# Reading a nanobody interface on an AsnC/Lrp ligand-binding domain

The surface covered by this nanobody (VHH) runs from a helix, through a loop, and along a β-strand. It belongs to the target, a transcription regulator AsnC/Lrp ligand binding domain-containing protein.

Target sequence: MAQAYVLLKVTPGYERNIVKELKDLPEVEDINELYGEWDIITKASVERIEDLDALLSEKMRKIEGVTLTSTMIVAEYKY

Starting nanobody: QVQLQESGGGLVQAGGSLRLSCAASGSISILTRTDWDRQAPGKQRELVATIISSGTTNYADSVKGRFTISRDNAKNTVYLQMNSLKPEDTAVYYCNAEEQLAPYVAYRYWGQGTQVTVSS

In silico complex, binder last:
Amino acid sequence: MAQAYVLLKVTPGYERNIVKELKDLPEVEDINELYGEWDIITKASVERIEDLDALLSEKMRKIEGVTLTSTMIVAEYKY
Amino acid sequence: QVQLQESGGGLVQAGGSLRLSCAASGSISILTRTDWDRQAPGKQRELVATIISSGTTNYADSVKGRFTISRDNAKNTVYLQMNSLKPEDTAVYYCNAEEQLAPYVAYRYWGQGTQVTVSS
């Protein structure tokens, strides 16, 4: 099981549809819209790390209006 | 920034051929992946073909053996050669591409689409 946070920049006006499509992805656990340089942050879980690459390239970045993603993989050790 | 412009669509009879072009405003050598998608009226957008930077290609089952994706770096253009066209290939065809800016940061570029209509 691997977890990551994904920050997204989106084309203005696409926010509602992007949030809707993200909610439909079974890997997605949480979605928050943001003020500032980034528009959306989401948390995702996958069984294997290679499944994360597929989630990003084949699903998240294929949502119309998503222009930039930045991914932060959750470190193994937790306090 | 790269901008993508599709062309080459039109009306063609079943069994005919078309070549779609996806012209980039900058060098396509920075693109890690370019896709052709299509969307027929009332249907969801579907992936048709992918070419990655290594030259490896992948196709939807419905188009394998009939469509070929290719790149021309000198012309900054990605092509979709469509042969043996069927009425069910009728759709708006979109190109979109991805640039890996850093190991965990990627940008996606979207084209506007070109109409392909295949008459029976």

Numbering is sequential along each chain and follows no antibody scheme. The target's helix presents Arg61 and Lys62, its loop spans Ile63 to Val66, and its strand continues from Thr67.

Every structure and outcome here is computed rather than measured. Each variant is built from, and compared with, the best design so far, called the template.

## 1. Position 108

What does p.Arg108Asp do in CDR3? Predicted affinity decreases. The binder's Arg108 sits near the target's positive Arg61 and Lys62, so an acid looks attractive. Yet Asp108 forms no salt bridge and gives up a hydrogen bond to the Arg61 backbone, while neighboring binder residues lose packing.

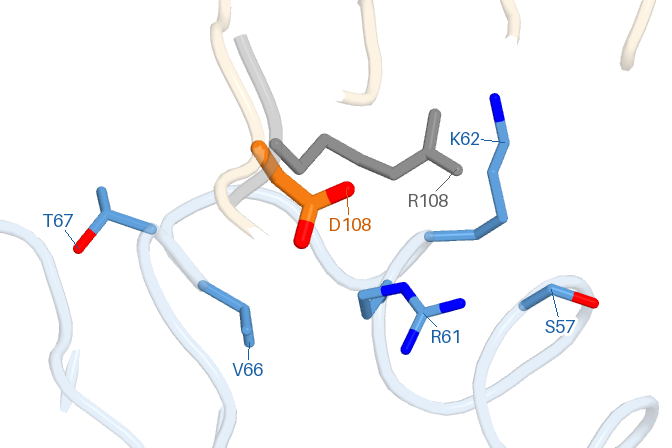
Close-up of p.Arg108Asp near target Arg61, Lys62 and Thr67, with the old side chain gray, the new one orange and target residues blue. Only one of the repeated predictions is pictured each time, with dashes for its possible hydrogen bonds; the text goes by what most predictions agree on, which may be fewer bonds.

## 2. Position 107

Does p.Tyr107Phe matter? It is predicted to be neutral, and the template stays. Either ring rests against the target's Thr67 and Leu68, suggesting that the hydroxyl contributes little.

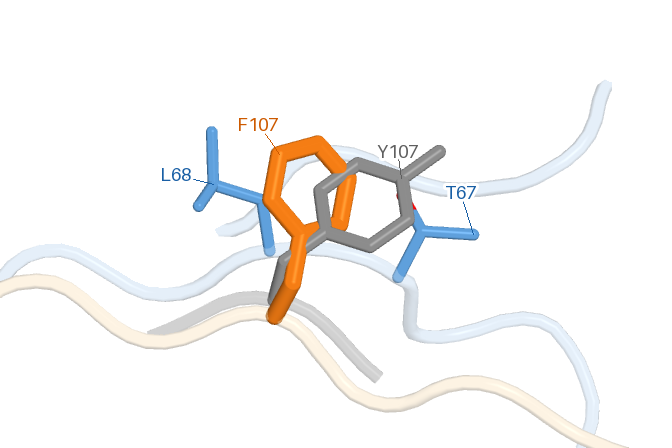
p.Tyr107Phe beside target Thr67 and Leu68.

## 3. Position 98

How does p.Glu98Leu fare? It is predicted to be strongly deleterious. In the template, CDR3's Glu98 lies against the target's Arg61 and forms a salt bridge with it. The variant cannot be placed reliably, plausibly because leucine cannot pair with that charge.

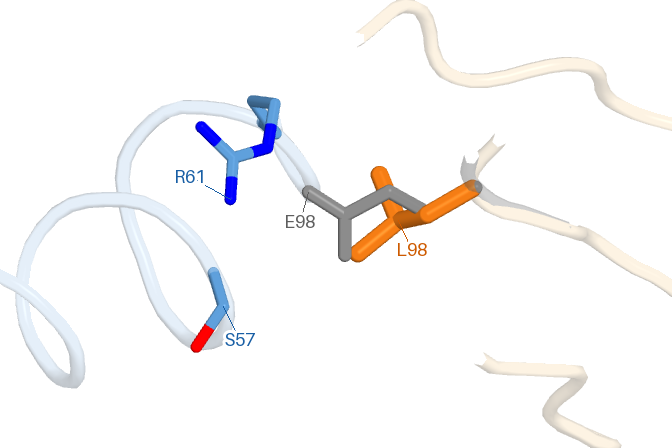
p.Glu98Leu overlaid on the template's pose, near target Ser57 and Arg61.

## 4. Position 108

What about p.Arg108Leu? Predicted affinity increases, and this becomes the template. Leucine keeps the backbone hydrogen bond to the target's Thr67 and the packing on Arg61, and adds packing against Val66, Thr67 and Leu68. Nonpolar contact and relief of charge repulsion probably outweigh the lost hydrogen bond to the Arg61 backbone.

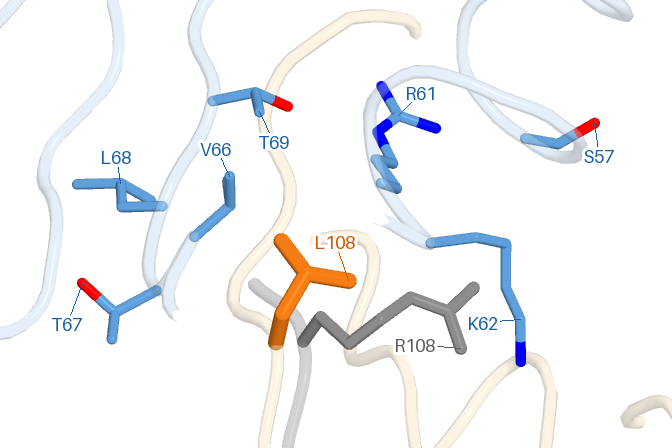
p.Arg108Leu among target Arg61, Lys62, Val66, Thr67 and Leu68.

## 5. Position 108

How does p.Leu108Phe compare? It is expected to be a much weaker binder. The ring reaches the target's Thr69 but stops packing on Thr67 and Leu68, and the binder's framework Trp110 loses contact with target Ile63 and Glu64. Despite new polar contacts to Arg61, the site seems to suit leucine's shape better than a bulky ring.

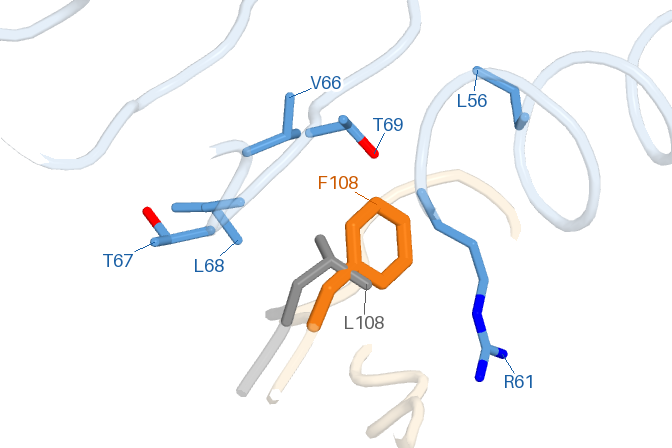
p.Leu108Phe with target Arg61, Val66, Thr67, Leu68 and Thr69.

## 6. Position 104

What follows from p.Tyr104Val in CDR3? The predicted effect is negative. In the current template, Tyr104 lies across the target's Leu52, Leu56, Thr71 and Ile73 and hydrogen-bonds to Asp53. Valine retains only the packing and backbone bond with Thr71, apparently too short to reach the rest.

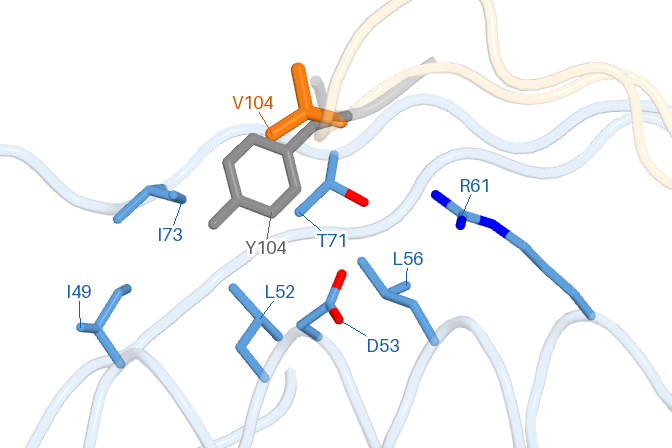
p.Tyr104Val with target Leu52, Asp53, Leu56, Thr71 and Ile73.

## 7. Positions 105 and 106

What happens with p.Val105Leu/p.Ala106Ser? The variant outperforms the template in silico and replaces it. Leu105 extends valine's contact with the target's Ser70 to include Leu68. Ser106, like alanine, touches target Arg61 and pairs its backbone with Thr69. The added nonpolar contact may help, but neither mutation is tested alone.

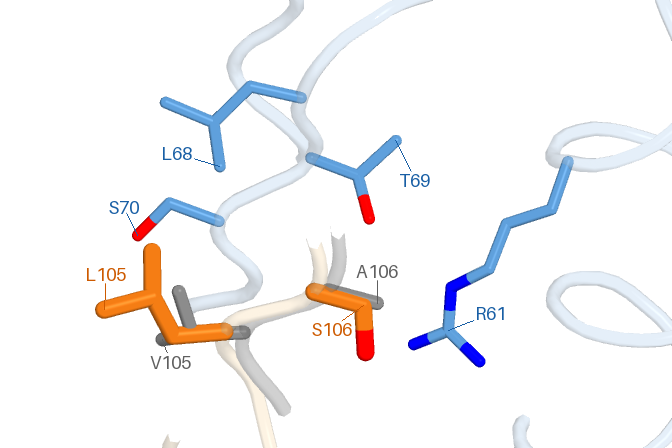
p.Val105Leu/p.Ala106Ser along target Arg61, Leu68, Thr69 and Ser70.

## 8. Positions 106 and 108

How is p.Ser106Lys/p.Leu108Glu received? Predicted affinity decreases sharply, and no dependable binding arrangement emerges. Both original residues contact the target's Arg61 and hydrogen-bond to its strand. Lysine could repel Arg61, and glutamate could suit the Val66 patch poorly, but their effects cannot be separated.

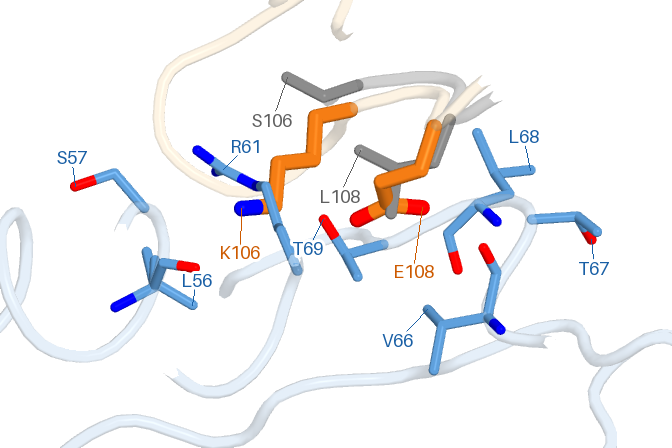
p.Ser106Lys/p.Leu108Glu overlaid on the template's pose, near target Arg61, Val66, Thr67 and Thr69.

## 9. Position 107

What comes of p.Tyr107Ala? It is predicted to be beneficial and is carried forward. Tyrosine rests on the target's Leu68, whereas alanine only grazes Thr67 and Leu68, and the binder's Tyr104 loses contact with target Leu56. These contacts do not explain the gain, though the ring is evidently dispensable in the model.

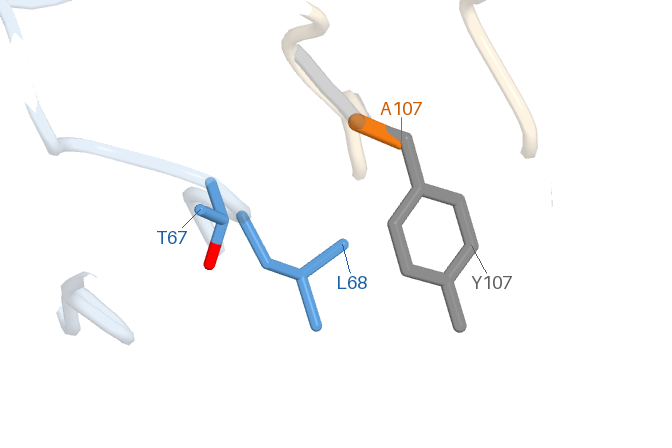
p.Tyr107Ala next to target Thr67 and Leu68.

## 10. Positions 35 and 108

Where does p.Asp35Lys/p.Leu108Glu lead? It underperforms badly in silico, with no trustworthy placement on the target. CDR1's Asp35 normally forms a salt bridge with target Lys62, so lysine would turn attraction into repulsion. Glutamate also replaces the well-packed Leu108, and either change could be responsible.

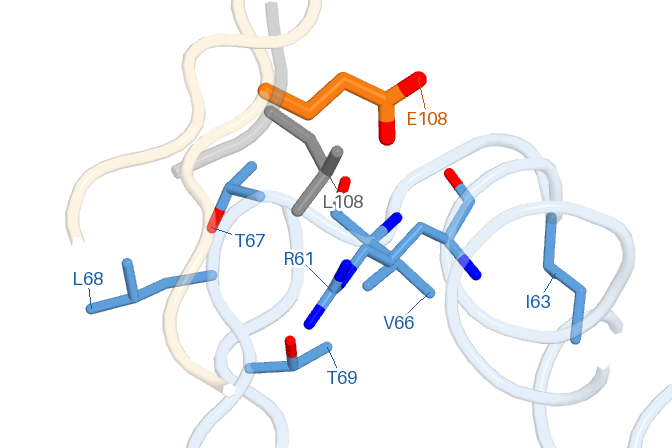
p.Leu108Glu near target Arg61, Val66, Thr67 and Leu68.

## 11. Positions 33 and 106

What is the effect of p.Arg33Tyr/p.Ser106Arg? The predicted effect is strongly negative. In CDR1, Tyr33 trades arginine's proximity to the target's Lys62 for packing on Ser57 and Arg61. Arg106 leaves target Arg61 to form a salt bridge with Asp53, touch Leu56 and hydrogen-bond to Ser57. These favorable-looking contacts leave the decline unexplained.

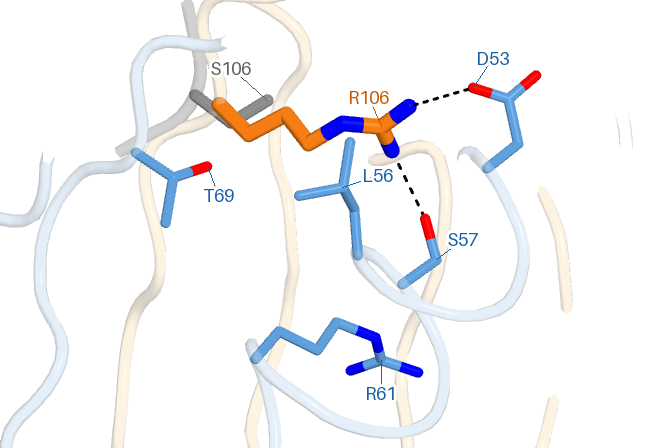
p.Ser106Arg with target Asp53, Leu56, Ser57 and Arg61.

## 12. Positions 96 and 107

How does p.Asn96Arg/p.Ala107Leu perform? A much weaker binder is expected. CDR3's Asn96 hydrogen-bonds to the target's Lys62. Arginine instead presses a positive charge against it, and the salt bridges from binder Asp35 and Asp37 disappear. That disruption is the likelier cause, although Leu107, now touching target Leu68, may contribute.

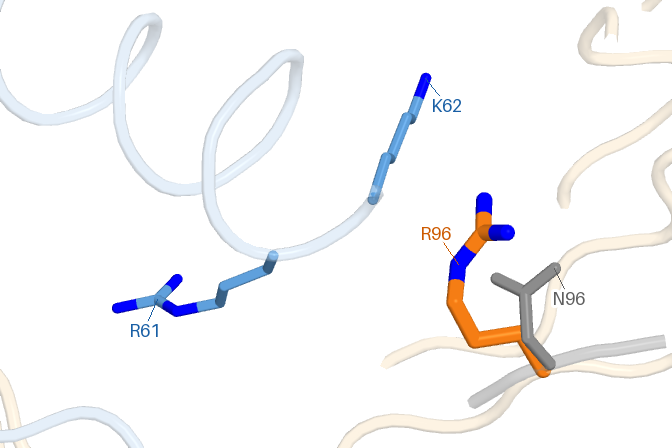
p.Asn96Arg beside target Arg61 and Lys62.

## 13. Positions 35, 101 and 107

What does p.Asp35Arg/p.Leu101Gly/p.Ala107Trp bring? Predicted affinity decreases steeply, and the model finds no convincing complex. The template's Leu101 and Ala107 only brush the target's strand, while Asp35 pairs with target Lys62. Reversing that charge is a reasonable suspect, but glycine's flexibility or tryptophan's bulk could also matter.

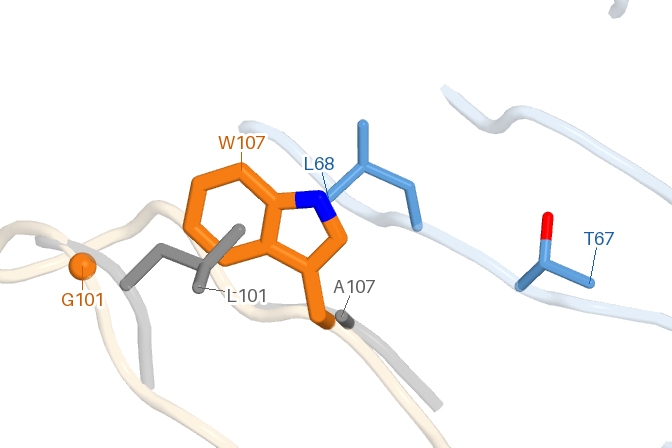
p.Leu101Gly and p.Ala107Trp near target Thr67 and Leu68.

## 14. Position 108

What does p.Leu108Asp do on this template? It is predicted to be highly deleterious. Aspartate still touches the target's Arg61 and keeps the backbone bond to Thr67, but loses packing on Val66, Thr67 and Leu68. The salt bridge between framework Arg45 and target Glu64 also goes. This spot appears to favor nonpolar fit over an acid, despite the positive charges nearby.

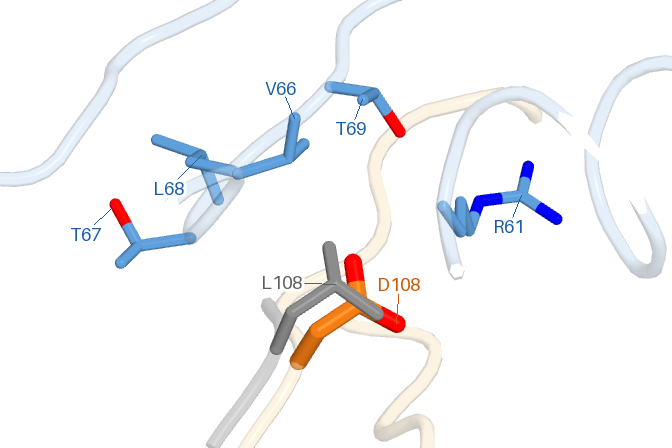
p.Leu108Asp among target Arg61, Val66, Thr67 and Leu68.

## 15. Position 33

Does p.Arg33Lys make a difference? Predicted affinity is essentially unchanged, so the template keeps arginine. Lysine exchanges the like-charge approach to the target's Lys62 for a hydrogen bond to the Ser57 backbone. Neither interaction seems decisive.

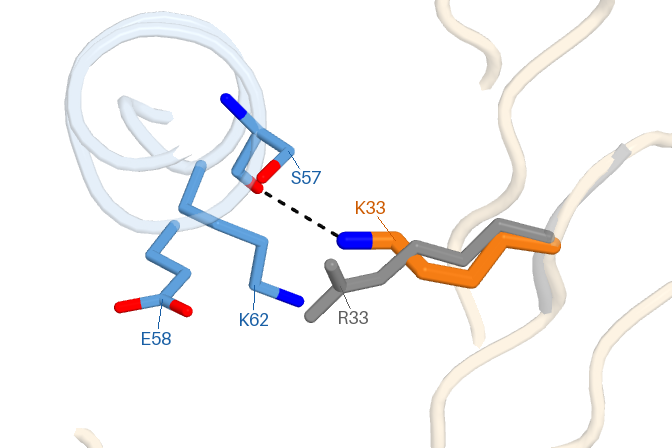
p.Arg33Lys near target Ser57, Glu58 and Lys62.

## 16. Positions 31, 58 and 106

How does p.Leu31Phe/p.Asn58Thr/p.Ser106Tyr turn out? It is expected to be a stronger binder and becomes the template. Binder positions 31 (CDR1) and 58 (CDR2) make no consistent target contact before or after. Tyr106 keeps serine's contacts with target Arg61 and Thr69. An aromatic ring can lie favorably against arginine, but no variant isolates that contribution.

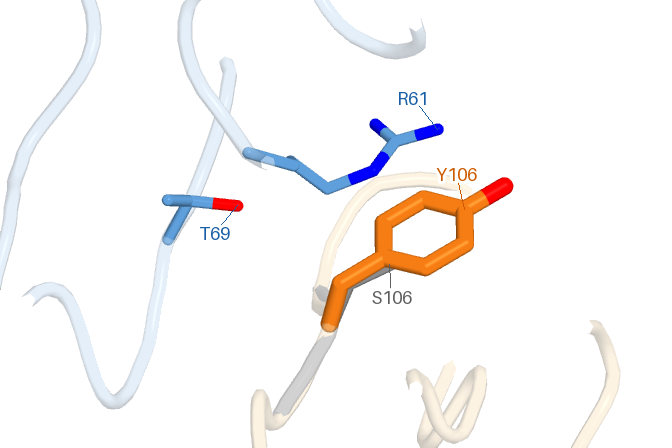
p.Ser106Tyr with target Arg61 and Thr69.

## What this target wants

The best design overall carries p.Leu31Phe/p.Asn58Thr/p.Val105Leu/p.Ala106Tyr/p.Tyr107Ala/p.Arg108Leu relative to the start. It far outperforms the starting nanobody in silico, and its interface is modelled with confidence.

Final nanobody: QVQLQESGGGLVQAGGSLRLSCAASGSISIFTRTDWDRQAPGKQRELVATIISSGTTTYADSVKGRFTISRDNAKNTVYLQMNSLKPEDTAVYYCNAEEQLAPYLYALYWGQGTQVTVSS

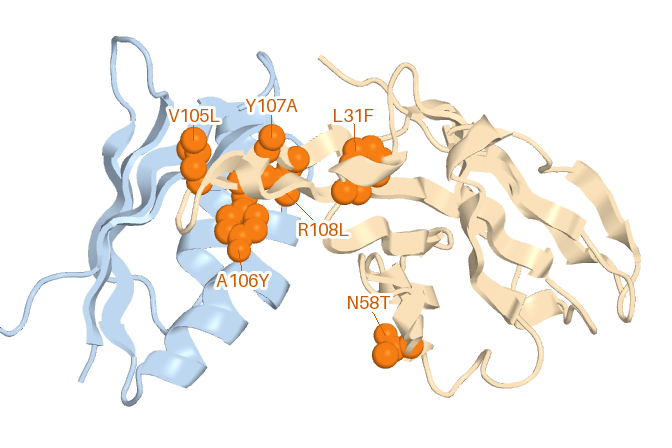
The whole final complex, with the target pale blue, the binder pale orange and side chains that differ from the start as orange spheres.

The predictions favor keeping partners for the target's charges. The binder's Asp35, Asp37 and Asn96 surround target Lys62, its Glu98 pairs with Arg61, and its Arg45 pairs with Glu64. Framework Trp110 covers the target's loop, though it is never varied.

They also favor a CDR3 that runs along the target's strand, with binder positions 104, 106 and 108 making backbone hydrogen bonds to Thr71, Thr69 and Thr67. The preferred side chains are a far-reaching tyrosine at 104, a small alanine at 107 and a medium-sized, nonpolar leucine at 108. Leucine at 105 and uncharged serine or tyrosine at 106 do well, but only as parts of combined changes.

The predictions argue against acids or phenylalanine at 108, shortening Tyr104, and removing the charge of Glu98. Positive residues at 35, 96 or 106 also look risky, with the caveat that each is tried only alongside other mutations.